The target is the BLOC-1-related complex subunit 6 C-terminal helix domain-containing protein from Entamoeba.

Target sequence: MSEKQQNDIEWVSPIPLVPTEEMLKDPSFEPLDPAAYLHTLHQQTTCCASALDDYIAKIQVFLQSCSDATSKSTEIHKASTNQVLLSVLDYSDSVDQLLNRFSQIEQSVAGLAELNAEVKDLRKKVEQLEVFVRQLCFKK

Starting binder sequence: SNEADRRRLTAMQADNQADLDKAQRLQDEIEAAGDPSPEALLDYIAVLKRVIAKRENIIDTMIEILEREAANL

Here is the predicted structure of the unmutated complex.
């Protein structure tokens, strides 16, 4: 059972329409079709945009949840001191919620760091292609 | 505040989306032309670089917001 079969399809032509990683490592390599390569980079950028949009949505929900939790914590602290024993259980629940929020922050920062590395890699690929295209303009 | 942060992220996302829409229009024009000039490719690359740079800024902003929230816990 192949888990990557349809997601990693290279074109079956004798010469790839999109340069492979190995072709890019060749210092003499020139793209056969810069417009087709740019189309592929655009699609990769769009895929990163989908991941970014998902993180933005998660963070916006998280920020709303933090605002709700802050309001709830404020209400708990206004509770009468005469109910200290009853407040211990609410305080324990509040601590558990804070630990969960901290864990969510750590996961999001790690995921954003990975996404940022992907965006920087795309930036490098676009800048490399720009240099190549500028050389074509300059030769004219 | 958290509401100010949410509004900032929404505005940055909308601004970046405008450049992504422009990139899509330029890509469609390049495909329709069939033999795009290097100048047309450079115009498209410039827009794509703006999109990428704005995404880097959005990610940095999200990390800053999250780290600020963690410090306040």

All structures and binding effects here are computed predictions, not measurements.

The first step swaps the binder's Leu48, which rests on target Thr45 from the binder's second helix. Is predicted binding stronger or weaker with p.Leu48Ser?

Result: Stronger, making this the running best. Serine only grazes target Val126, while binder Gln27 gains contact with target His42. The contacts do not clearly explain the gain.

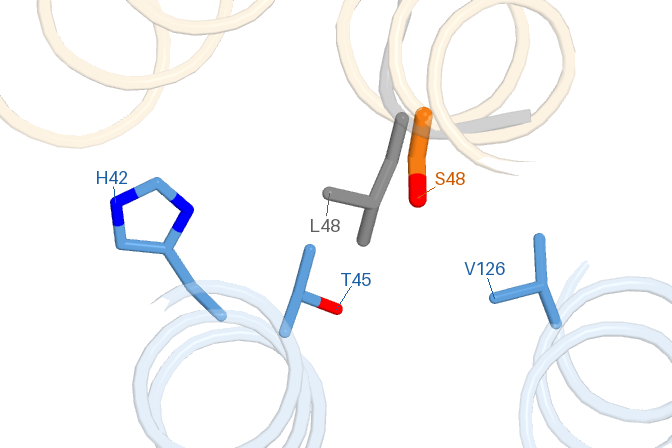
The p.Leu48Ser swap near target His42, Thr45 and Val126, with the old side chain gray, the new one orange and target residues blue. In every panel, a dashed line is a polar contact in that particular model; the description keeps to bonds found in a majority of the models.

In the binder's first helix, Arg6 lies against target Gln60 and Leu63 and hydrogen-bonds to Gln64. Is p.Arg6Phe likely to make the binder stickier?

Result: No, likely less sticky. Phenylalanine keeps Gln60 but loses Leu63 and Gln64, probably because a rigid ring lacks arginine's reach and polar tip.

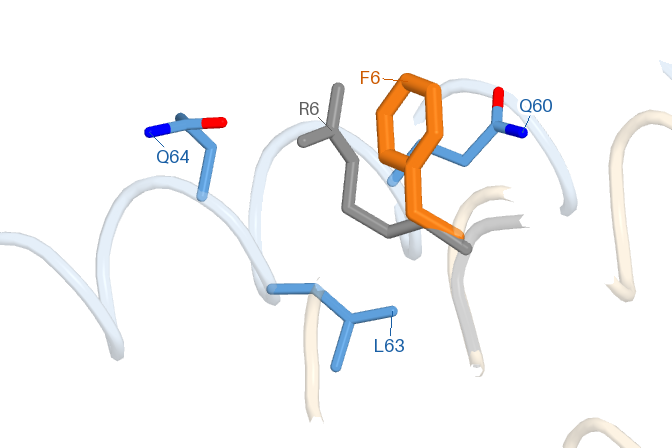
The p.Arg6Phe swap with target Gln60, Leu63 and Gln64.

Binder Gln13 hydrogen-bonds to target Asp53 and touches Ile56, while binder Ile59 nestles among target Leu52, Leu112, Leu115 and Asn116. Does p.Gln13Met + p.Ile59Phe compromise predicted binding relative to the running best?

Result: Yes, severely, and no reliable complex emerges. Methionine cannot replace the hydrogen bond and phenylalanine may be too bulky, but their effects cannot be separated.

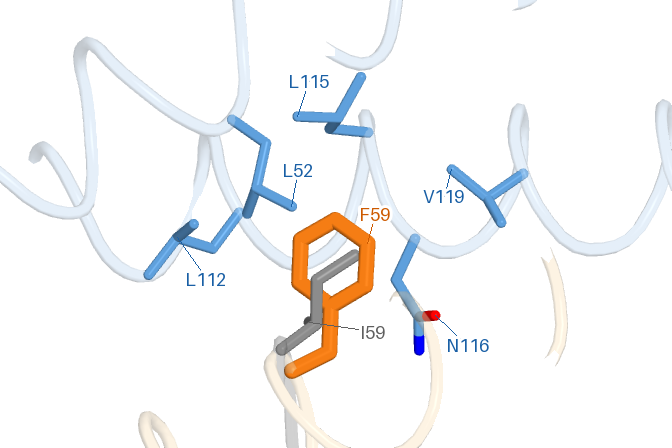
The p.Ile59Phe swap amid target Leu52, Leu112, Leu115, Asn116 and Val119.

Binder Ile58 leans on target Leu52 and Ile56. After p.Ile58Phe, does predicted binding go down?

Result: Yes, it goes down. The ring reaches only Ile56, suggesting that a compact, branched side chain fits this hydrophobic patch better.

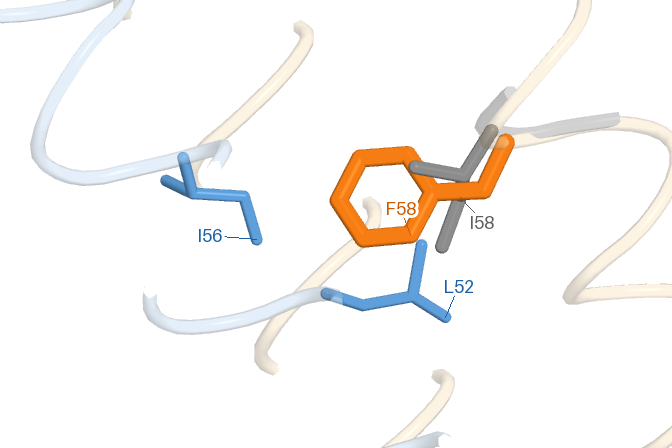
The p.Ile58Phe swap beside target Leu52 and Ile56.

Binder Ile30, in the first helix, just brushes target Ala35 and Leu38. Does p.Ile30Leu strengthen predicted binding?

Result: No, it gets much weaker. Leucine still brushes Leu38, and so small a contact change does not account for the drop.

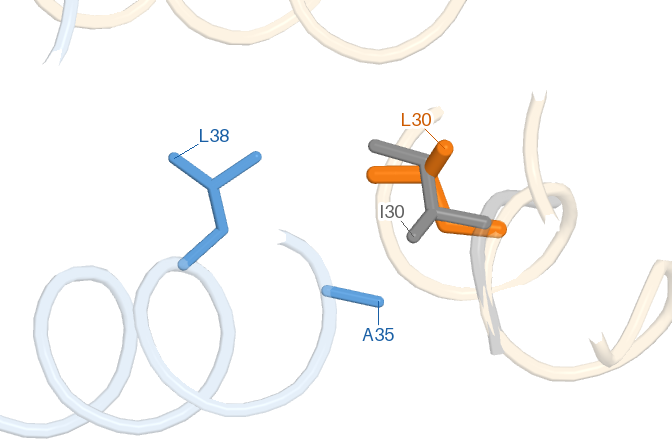
The p.Ile30Leu swap near target Ala35 and Leu38.

Binder Arg55 hydrogen-bonds to the backbone of target Thr45 and lies along Ala49 and Leu52. One turn away, binder Ile59 sits between target Leu52 and Leu112. What is the predicted outcome of p.Arg55Lys + p.Ile59Leu?

Result: A large reduction, with the binder's placement left uncertain. Both swaps preserve chemical class, so shape may matter here, though either could be responsible.

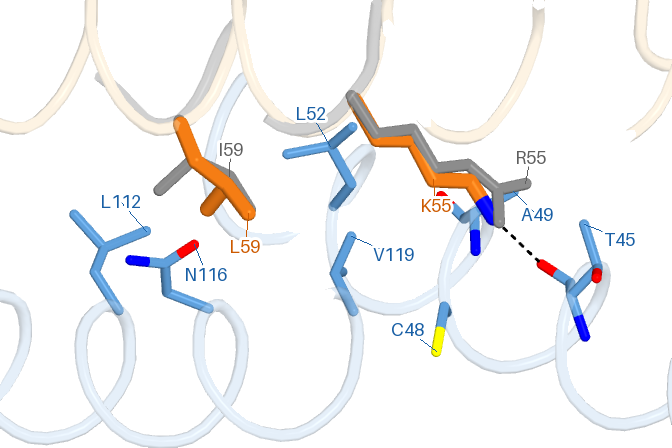
The p.Arg55Lys + p.Ile59Leu swaps with target Thr45, Ala49, Leu52, Leu112 and Asn116.

Late in the second helix, binder Leu66 fills a pocket of target Ile59, Phe62, Ile105, Ser108 and Val109. Pick the word for predicted binding with p.Leu66Asn: stronger or weaker?

Result: Far weaker, with no dependable bound structure. Burying a polar amide among these mostly greasy side chains is probably costly.

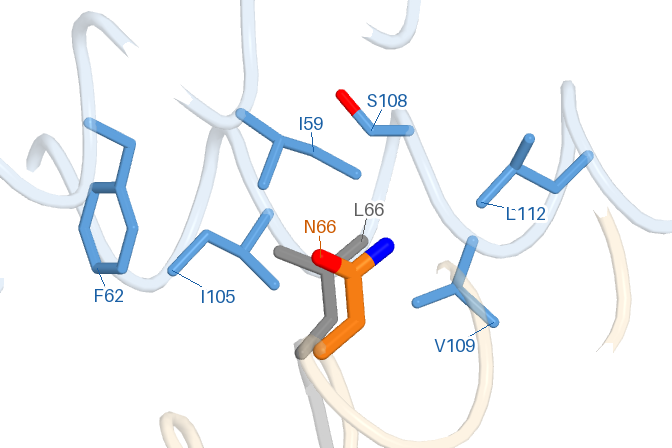
The p.Leu66Asn swap among target Ile59, Phe62, Ile105, Ser108 and Val109.

Pro36, in the loop between the binder's helices, touches target Ala35. Is p.Pro36Tyr likely to make the binder stickier?

Result: No, likely about unchanged, so the running best stands. Tyrosine adds target Pro34 and Leu38, and binder Gln27 shifts from target His39 toward Leu38 and His42. Extra contact at this edge apparently brings little net benefit.

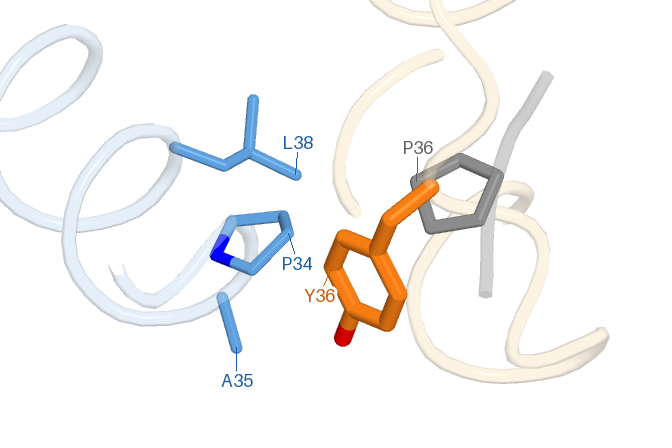
The p.Pro36Tyr swap with target Pro34, Ala35 and Leu38.

At the start of the binder's first helix, Asn2 sits against target Leu63. Does p.Asn2Leu compromise predicted binding?

Result: Yes, greatly, and the binder can no longer be placed with confidence. Asparagine can cap a helix and, in the starting model, hydrogen-bonds to the target. Leucine's side chain can do neither, which may explain the loss.

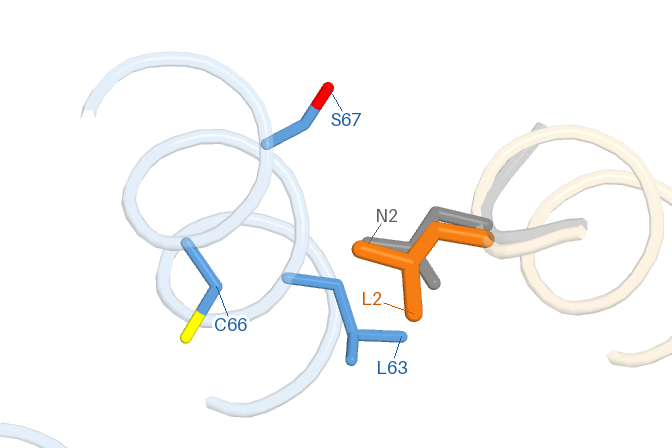
The p.Asn2Leu swap near target Leu63, Cys66 and Ser67.

The binder ends in Leu73, which covers target Leu98 and Phe102. Does predicted binding fall after p.Leu73Lys?

Result: Yes, it falls. Lysine keeps Phe102 but loses Leu98, and its charge is probably a poor match for this nonpolar surface.

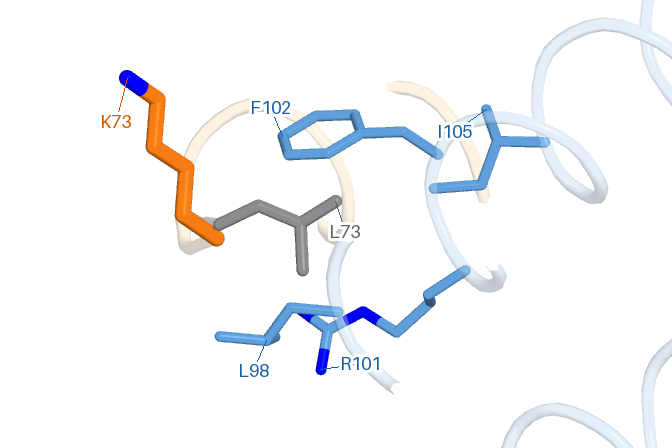
The p.Leu73Lys swap with target Leu98, Arg101, Phe102 and Ile105.

Along the binder's first helix, Thr10 hydrogen-bonds to target Gln60, and Gln24 both rests on and hydrogen-bonds to target His42. Does p.Thr10Ser + p.Gln24Ala strengthen predicted binding?

Result: No, it gets weaker. Serine retains the bond to Gln60, whereas alanine hardly reaches His42. That makes position 24 the likelier cause, although neither swap is tested alone.

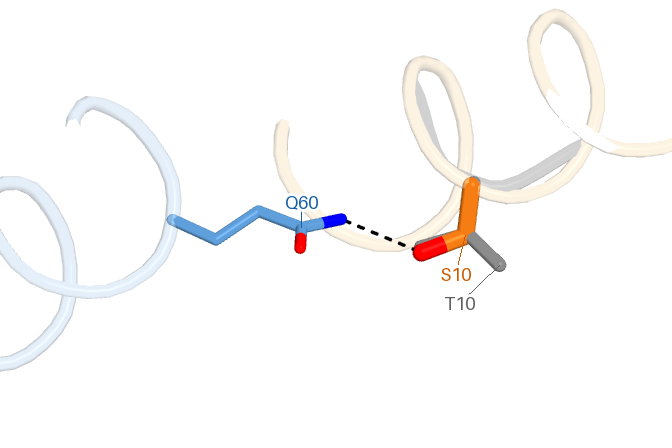
The p.Thr10Ser swap beside target Gln60.

Early in the second helix, binder Tyr44 meets target Leu38 and His42, hydrogen-bonding to the latter. What is the predicted outcome of p.Tyr44His?

Result: An improvement, and it is carried forward. Histidine touches both residues, without the hydrogen bond in this model, and binder Ile45 regains contact with target Leu38. A smaller ring that is still polar may let the helix settle better.

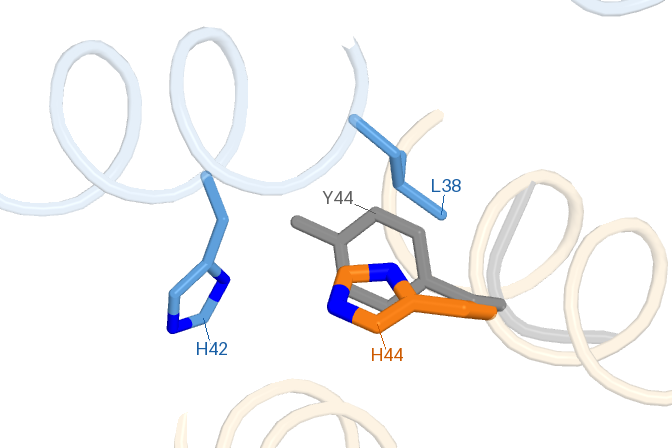
The p.Tyr44His swap with target Leu38 and His42.

Binder His44 now rests on target Leu38 and His42. Is predicted binding stronger or weaker with p.His44Phe?

Result: Much weaker, and no trustworthy arrangement is found. Tyrosine and histidine both offer a polar group that phenylalanine lacks, so a ring alone seems insufficient beside His42.

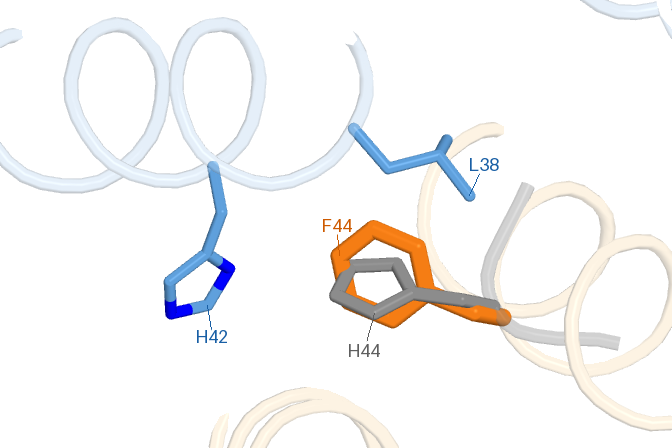
The p.His44Phe swap with target Leu38 and His42.

Midway along the first helix, binder Asn16 only skims target Leu52. Is p.Asn16His likely to make the binder stickier?

Result: Yes, likely stickier, and the swap joins the running best. Histidine settles against Leu52, and binder Arg55 gains target Val119. The larger side chain plausibly fills space that asparagine leaves open.

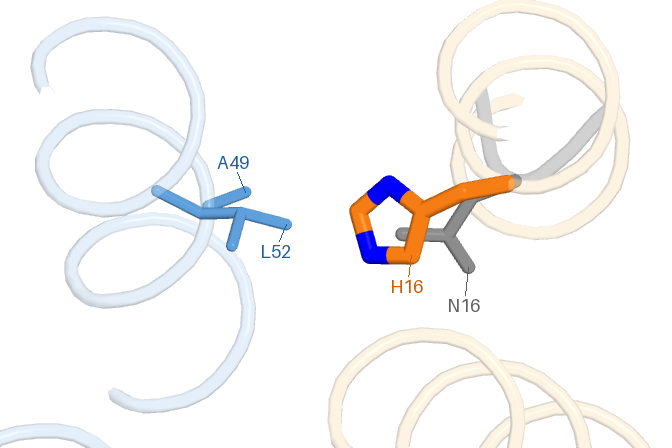
The p.Asn16His swap near target Ala49 and Leu52.

Binder Leu66 still occupies the pocket of target Ile59, Phe62, Ile105, Ser108 and Val109. Does p.Leu66Gln compromise predicted binding?

Result: Yes, heavily. Glutamine touches Ile105 and hydrogen-bonds to its backbone but loses the rest of the pocket. As with asparagine, an amide appears unable to replace leucine's hydrophobic fit.

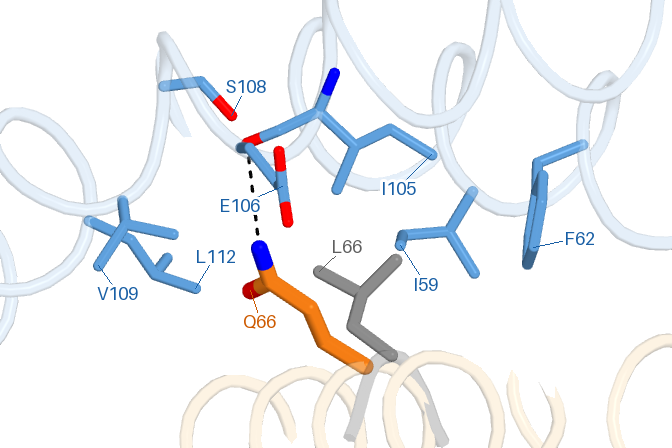
The p.Leu66Gln swap among target Ile59, Phe62, Ile105, Ser108 and Val109.

Binder Ser48 has no lasting contact with the target. Binder Arg55 hydrogen-bonds to the backbone of target Thr45 and touches Thr45, Cys48, Ala49, Leu52 and Val119. After p.Ser48Leu + p.Arg55Gln, does predicted binding go down?

Result: No, it goes up, and both swaps are kept. Leucine lies against target His42 and Thr45, while glutamine retains the backbone bond and the Leu52 contact. Binder Val51 also reaches target Thr45. Removing a charge from a largely nonpolar site may help, but neither swap earns the credit alone. Since replacing Leu48 was favorable earlier, its value may depend on its neighbors.

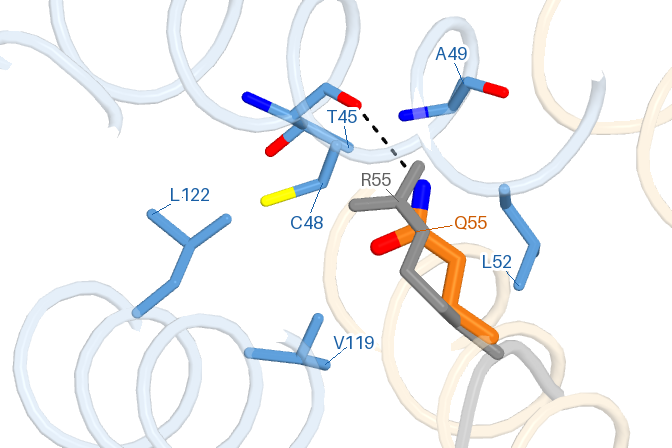
The p.Arg55Gln swap with target Thr45, Cys48, Ala49, Leu52 and Val119.

This design is the overall best, predicted to bind far better than the start and with a confidently modelled interface. It carries p.Asn16His + p.Tyr44His + p.Arg55Gln, with Leu48 restored. In its model, binder His16 touches target Ala49, and binder His44 hydrogen-bonds to target His42.

Final binder sequence: SNEADRRRLTAMQADHQADLDKAQRLQDEIEAAGDPSPEALLDHIAVLKRVIAKQENIIDTMIEILEREAANL

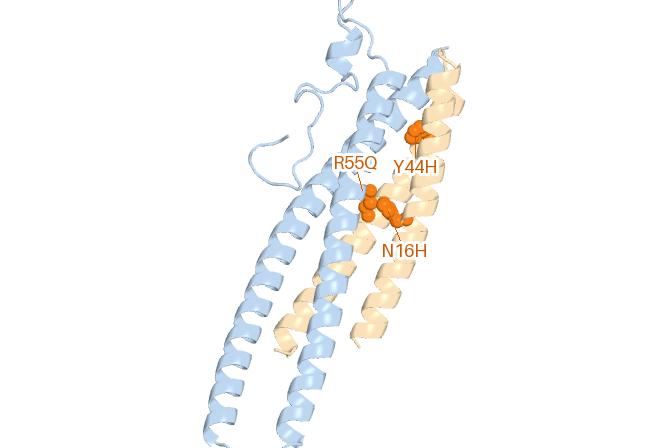
The whole final complex, with the target pale blue, the binder pale orange and side chains that differ from the start as orange spheres.

For this target, the predictions favor a hydrophobic stripe along the binder's second helix and tail: Ile58 and Ile59 around target Leu52, Leu66 in the pocket by target Phe62 and Ile105, and Leu73 over target Leu98 and Phe102. They favor polar partners alongside it, with binder Asn2 and Arg6 near target Leu63 and Gln64, and binder Gln24 and His44 at target His42. Histidine suits binder position 16, and Gln55 is supported in combination with Leu48.

The predictions disfavor amides at binder position 66, lysine at 73, phenylalanine at 6, 44 or 58, and leucine at 2 or 30. Both paired swaps involving binder Ile59 also fare poorly, so keeping it is the cautious choice.